# Tuning a minibinder against the C2orf76 homolog

The target is the UPF0538 protein C2orf76 homolog, or possibly one domain of it.

Target sequence: MAPEEVTITVRLIRSFEHRNFKPVVYHGVNLDQTVKEFIIFLKQDVPLRTSLPPPFRNYKYDTLKIIHQAHKSKTNELVLSLEDDDRLLLKEDSTLKAAGIASETEIAFFCEEDYKNYKANPISSW

The site of interest combines strand residues R14, S15, R19, N20 and K22, helical residues P54, P55, F56 and N58, and loop residues E17, H18, P53, Y59, S125 and W126.

The starting minibinder, 64 residues long: SRARRLAEFFANEMRGEKLSEAEIREYAADAIEIGRERLSPREFRELLRRVEAAVARRRARLRQ

Every structure here is predicted, and every binding outcome is computed from those structures rather than measured. Each candidate is built on and compared with the baseline, the best design so far. Mutations always refer to the binder. The first baseline is the starting design, which has no reliable placement on the target.

## 1. F9L

What does F9L do to predicted binding? It reduces it.

This helix 1 position stays hydrophobic but loses its flat aromatic ring. Neither version docks convincingly, so contacts cannot explain the loss. F9 stays.

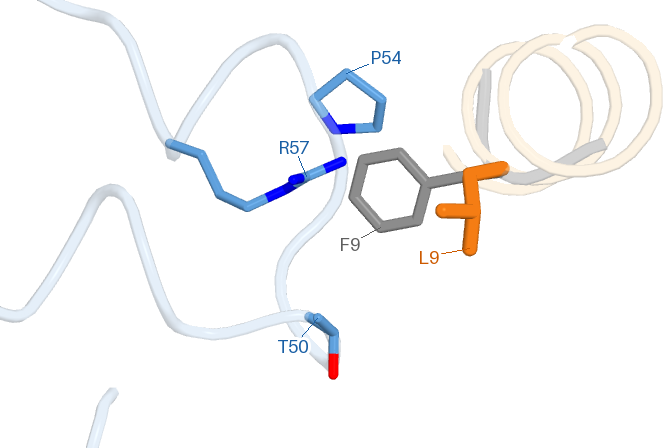
F9L near target T50, P54 and R57, with the old binder laid onto the new pose, the old side chain gray, the new one orange and target residues blue. Here and below, any dashes link polar atoms that lie close in one sampled model; the text counts only contacts that most of the models share.

## 2. Y27L/D30Q

Would Y27L/D30Q make the binder better or worse? Worse, in the prediction.

Helix 2 gives up an aromatic ring with its hydroxyl at position 27 and a negative charge at position 30. The pose is uncertain before and after, and neither mutation can be blamed alone. Both are dropped.

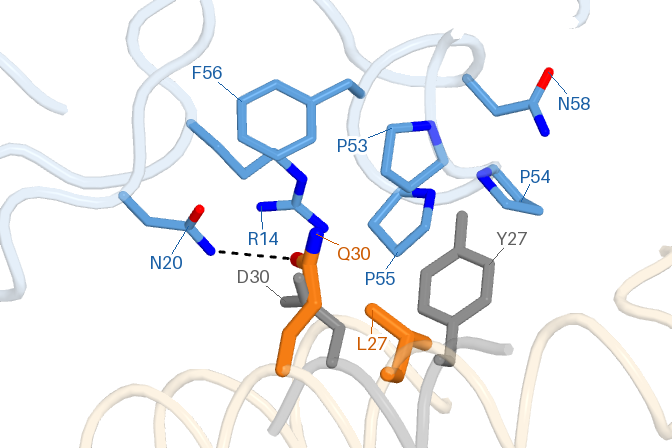
Y27L/D30Q with target R14, N20, P53 to F56, and N58.

## 3. E17W/E23K

Does E17W/E23K reduce the predicted affinity? Yes, it does.

A loop glutamate becomes a bulky tryptophan, and a helix 2 glutamate reverses its charge. A more positive binder may suit a site rich in basic residues poorly, but no dependable pose supports that inference. The baseline stands.

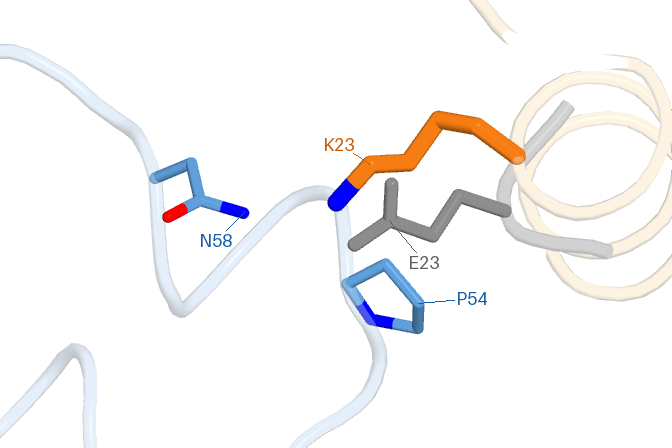
The E23K mutation beside target P54 and N58.

## 4. E13Y

What is the consequence of E13Y? Computed binding weakens.

Tyrosine puts a large, neutral ring in place of a helix 1 carboxylate, removing a possible partner for a target arginine. Neither design settles on the target, so the cause remains open. E13 is retained.

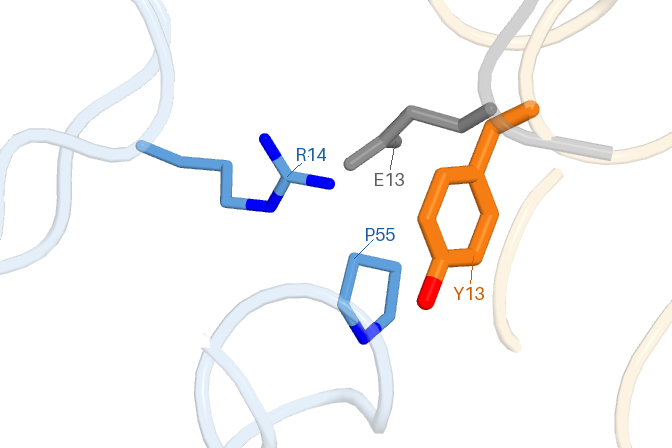
E13Y near target R14 and P55, with the old binder superimposed on the new pose.

## 5. R5M/E26M

Would R5M/E26M help binding or hurt it? It is predicted to hurt.

Flexible, nonpolar methionines replace a positive charge on helix 1 and a negative one on helix 2. The extra hydrophobic surface yields no trustworthy pose, and the two effects cannot be separated. Neither mutation is kept.

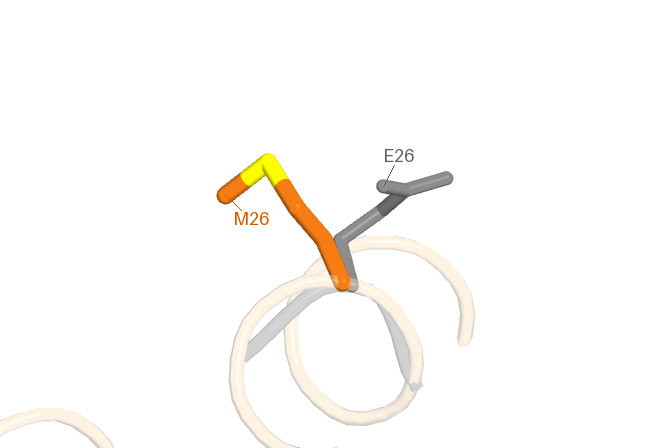
E26M, with the old binder laid onto the new pose and no target residue near enough to draw.

## 6. D30V

Does D30V lower affinity? Yes, the modelled affinity falls.

Valine removes a charge from helix 2, and its branching close to the backbone is generally a poor fit for helices. The binder's placement stays unresolved, so no particular contact accounts for the result. D30 stays.

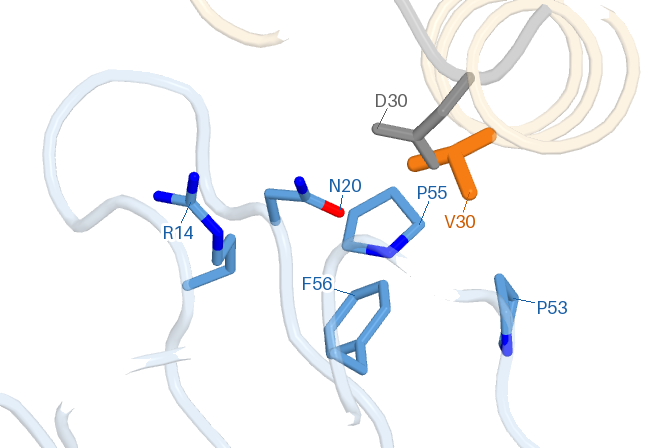
D30V among target R14, N20, P53, P55 and F56.

## 7. L6S

How does L6S affect binding? Predicted binding drops.

Small, polar serine offers less packing surface than leucine and tends to support a helix less well. Either could matter on helix 1, although neither design has a pose firm enough to tell. The baseline keeps L6.

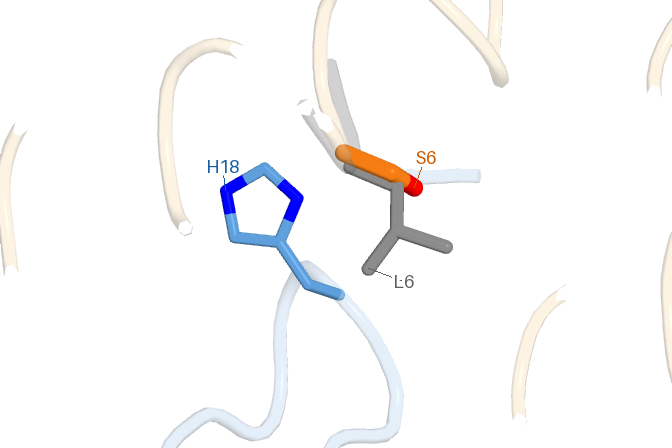
L6S beside target H18, with the old binder overlaid on the new pose.

## 8. R25E/E26W

Is the binder expected to be better or worse with R25E/E26W? Worse.

These neighbours on helix 2 undergo a charge reversal and a swap from an acid to a large aromatic. With no reliable docking on either side of the change, contacts offer no explanation. The pair is discarded.

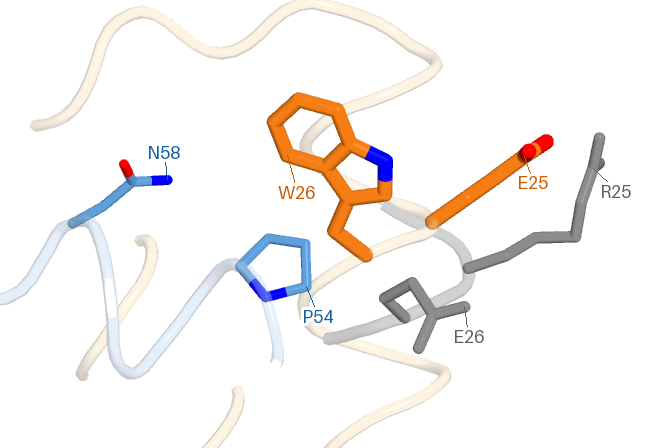
R25E/E26W with target P54 and N58.

## 9. E26W

Does E26W alone reduce affinity? Yes, according to the prediction.

The tryptophan on helix 2 is therefore unfavorable even with binder R25 intact, though this does not reveal what R25E would do alone. The pose remains uncertain, and E26 stays.

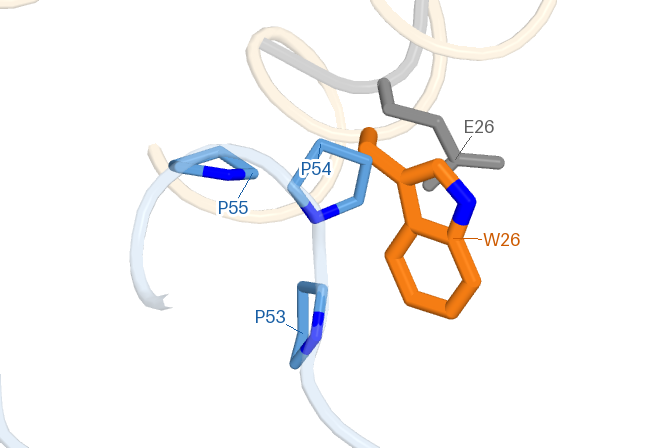
E26W next to target P53, P54 and P55.

## 10. I34D

What does I34D mean for binding? A predicted loss.

A hydrophobic side chain on helix 2 becomes a short, charged one that favors helices less. Poorer packing or a less stable helix is plausible, but neither version is placed well enough to judge. I34 is kept.

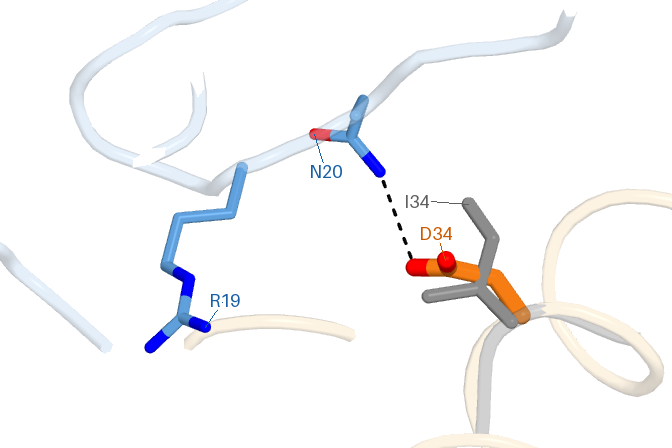
I34D near target R19 and N20, with the old binder laid onto the new pose.

## 11. L6Y/D30E

Would L6Y/D30E strengthen binding or weaken it? The computed binding is weaker.

Position 6 on helix 1 gains a ring and a hydroxyl, while position 30 on helix 2 keeps its charge on a longer arm. No credible pose emerges, and the loss belongs to the pair. The baseline is unchanged.

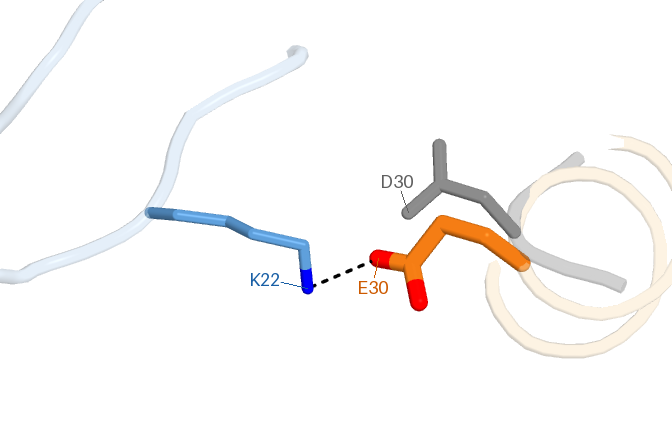
D30E near target K22, with the old binder superimposed on the new pose.

## 12. E13L

Does E13L cost the binder affinity? Yes, its predicted affinity declines.

Leucine usually suits a helix, yet like tyrosine it fares worse than glutamate at this helix 1 position. The shared loss of charge suggests that an acid is useful here, although the poses are too uncertain to show why. E13 stays.

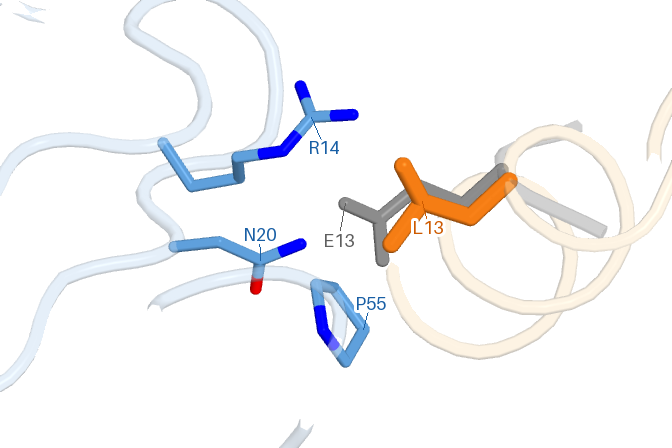
E13L with target R14 and P55, the old binder overlaid on the new pose.

## 13. F10V

What does F10V do to binding? It enhances predicted binding.

The binder now adopts a defined pose, yet V10 on helix 1 makes no consistent contact with the target. The benefit is probably indirect: removing a bulky ring may let the binder's helices sit together differently and present a better surface. F10V is carried forward as the new baseline.

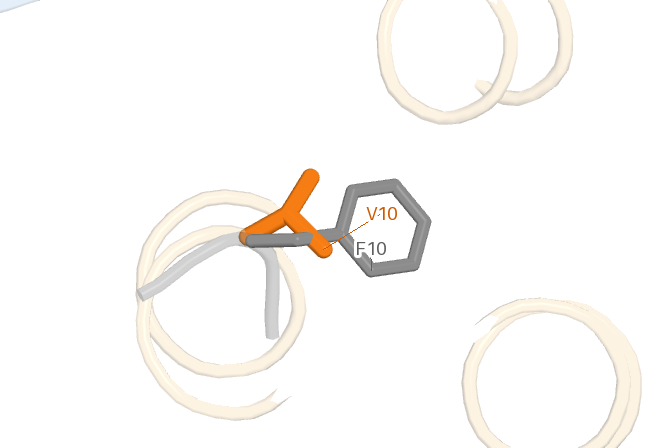
F10V, with no target residue close enough to be drawn.

## 14. L39Y

Would L39Y make the binder better or worse? Better, in the prediction.

In the baseline, loop residue L39 rests against target W126, whereas Y39 only grazes target S125. That local change hardly explains an improvement. Elsewhere, however, binder D30 gains a hydrogen bond to target N20, so the mutation may help by shifting how helix 2 meets the site. The baseline becomes F10V/L39Y.

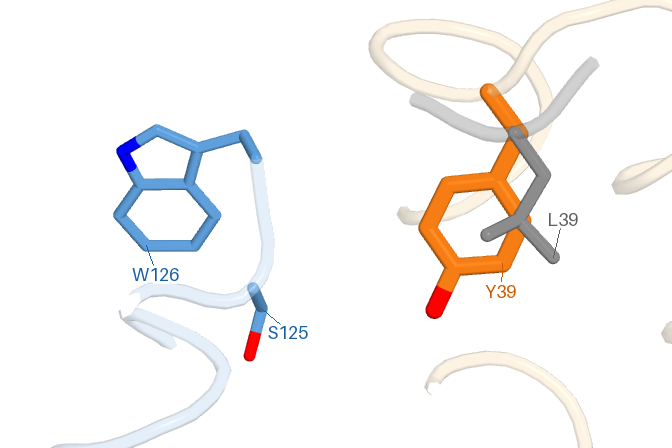
L39Y beside target S125 and W126.

## 15. E13D/E17H

Does E13D/E17H reduce affinity? No, it raises the predicted affinity greatly.

On helix 1, binder E13 forms a salt bridge with target R14 and lies against target Y59. The shorter D13 preserves both interactions. In the loop, binder E17 leans on target N58, and H17 keeps that contact while adding a hydrogen bond to the N58 backbone.

The new bond may anchor the loop, and the shorter acid may hold its salt bridge with less flexibility. Neither mutation is tested alone, so the credit goes to the pair. Both join the baseline.

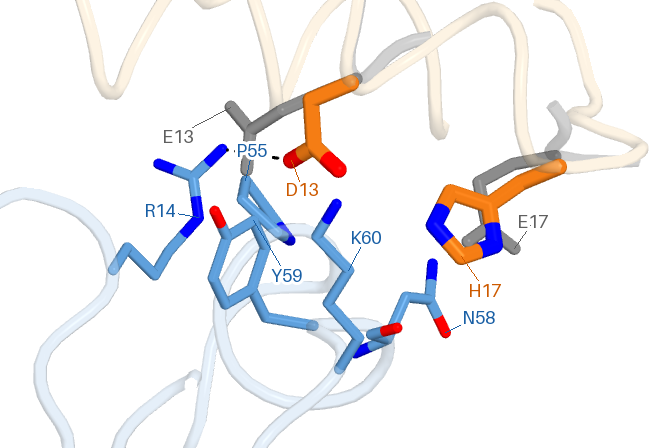
E13D/E17H with target R14, P55, N58, Y59 and K60.

## 16. L6Y

What is the effect of L6Y on this baseline? Modelled binding falls sharply.

L6 on helix 1 sits against target H18. Y6 keeps that contact and also reaches target N20, touching it and forming a hydrogen bond. Binder E26 gains a salt bridge with target R57, and binder D30 gains contact with target P53.

Helix 1, however, loses packing elsewhere: binder R5 against target E17, and binder F9 and D13 against target Y59. The larger ring probably shifts the helix, and the new contacts seem unable to repay that cost. L6 stays.

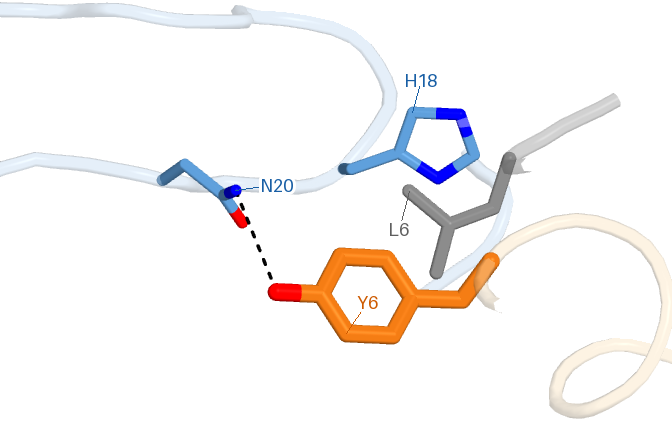
L6Y next to target H18 and N20.

## 17. R2K

Would R2K improve binding or impair it? Neither, as predicted binding is about the same.

Near the start of helix 1, arginine and lysine each just brush target H18. Keeping the positive charge at such a peripheral position apparently changes little. The baseline retains R2.

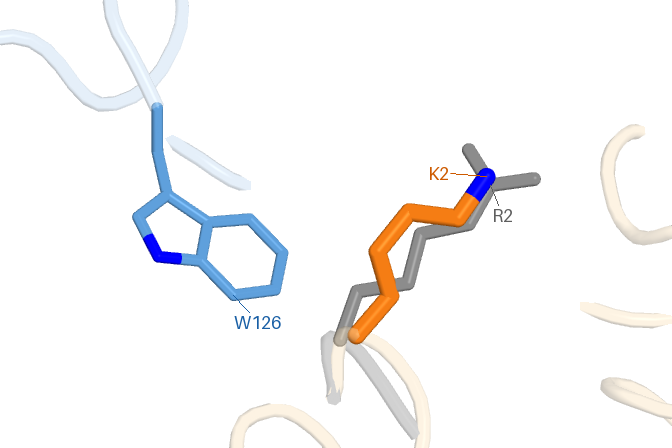
R2K shown with target W126.

## 18. D30F

Does D30F reduce affinity? Yes, the predicted loss is large.

In the baseline, D30 on helix 2 forms a salt bridge with target R14, hydrogen-bonds to target N20 and nestles against target P55. With F30, the binder can no longer be placed reliably. Phenylalanine can supply neither polar interaction and needs much more room. Together with the earlier D30V result, this suggests that the position needs its small carboxylate. D30 is retained.

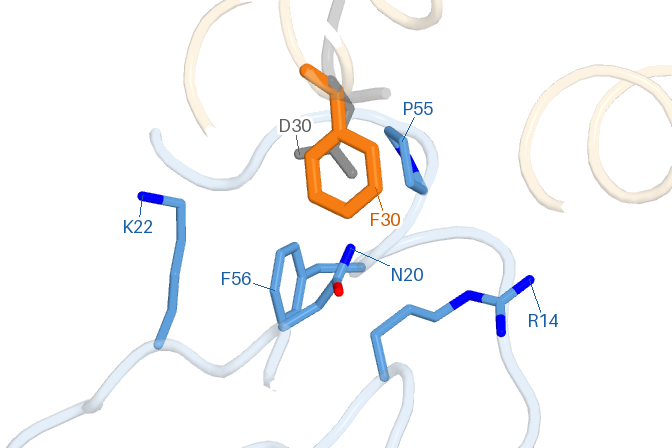
D30F among target R14, N20, K22, P55 and F56.

## 19. I34N

How does I34N change binding? It greatly weakens predicted binding.

I34, a turn along helix 2 from D30, presses against target N20. Asparagine could in principle hydrogen-bond there, but the variant loses its defined pose. Since aspartate also fares poorly at this position, the likely requirement is nonpolar bulk, whether for meeting the target or supporting the binder's own fold. I34 stays.

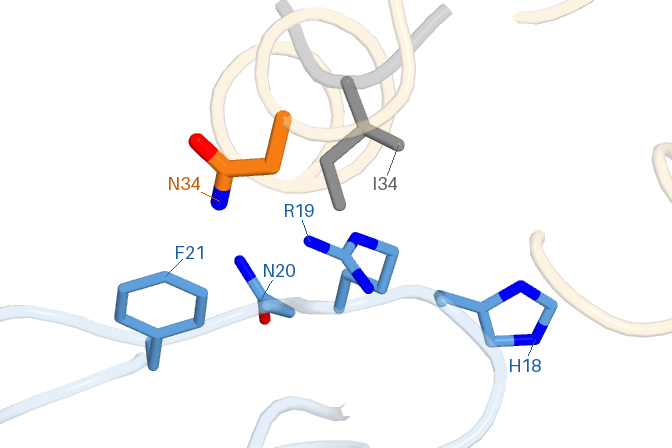
I34N laid onto the earlier design's pose, with target H18, R19, N20 and F21.

## The best design and what the target wants

The best design comes from candidate 15 and carries F10V/E13D/E17H/L39Y. It is predicted to bind far better than the starting design, with a confidently modelled interface.

Final sequence: SRARRLAEFVANDMRGHKLSEAEIREYAADAIEIGRERYSPREFRELLRRVEAAVARRRARLRQ

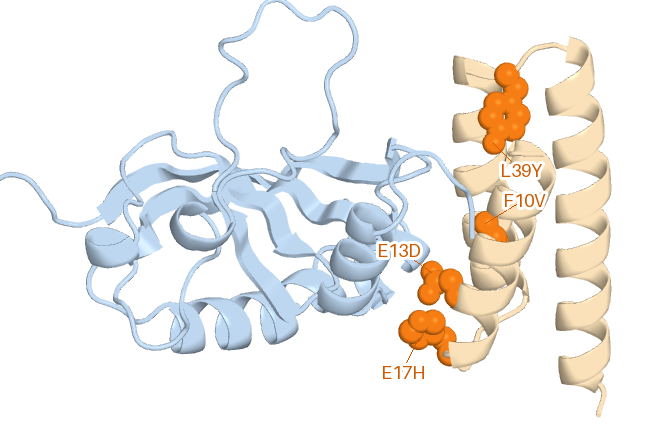
The whole final complex, with the target pale blue, the binder pale orange and the side chains of F10V/E13D/E17H/L39Y as orange spheres.

The predictions favor acids at binder positions 13 and 30, both forming salt bridges with target R14. The best design uses aspartate for each, with D13 also meeting target Y59 and D30 engaging target N20 and P55. Every candidate that removes either charge fares worse.

Around these acids, they favor hydrophobic side chains of the proper size: L6 against target H18, aromatic F9 across target R14, S15, H18 and Y59, and I34 against target N20. In the loop, binder H17 supplies a hydrogen bond to the target N58 backbone, although its benefit is seen only together with D13.

Other modelled contacts are less directly tested. Binder E23, E26 and Y27 gather around target P54, with Y27 also touching target P55 and hydrogen-bonding to target N58. Binder R5 forms a salt bridge with target E17. Binder R38 hydrogen-bonds to the backbone of target H18 and R19, despite lying close to the positive charge of R19.

Away from the main contacts, the predictions prefer valine to phenylalanine at position 10 and tyrosine to leucine at 39, and accept either arginine or lysine at 2. They disfavor uncharged replacements at 13 or 30, small polar residues at 6 or 34, leucine at 9 and tryptophan at 26. They also disfavor tyrosine at 6, where a new hydrogen bond comes with lost packing along helix 1.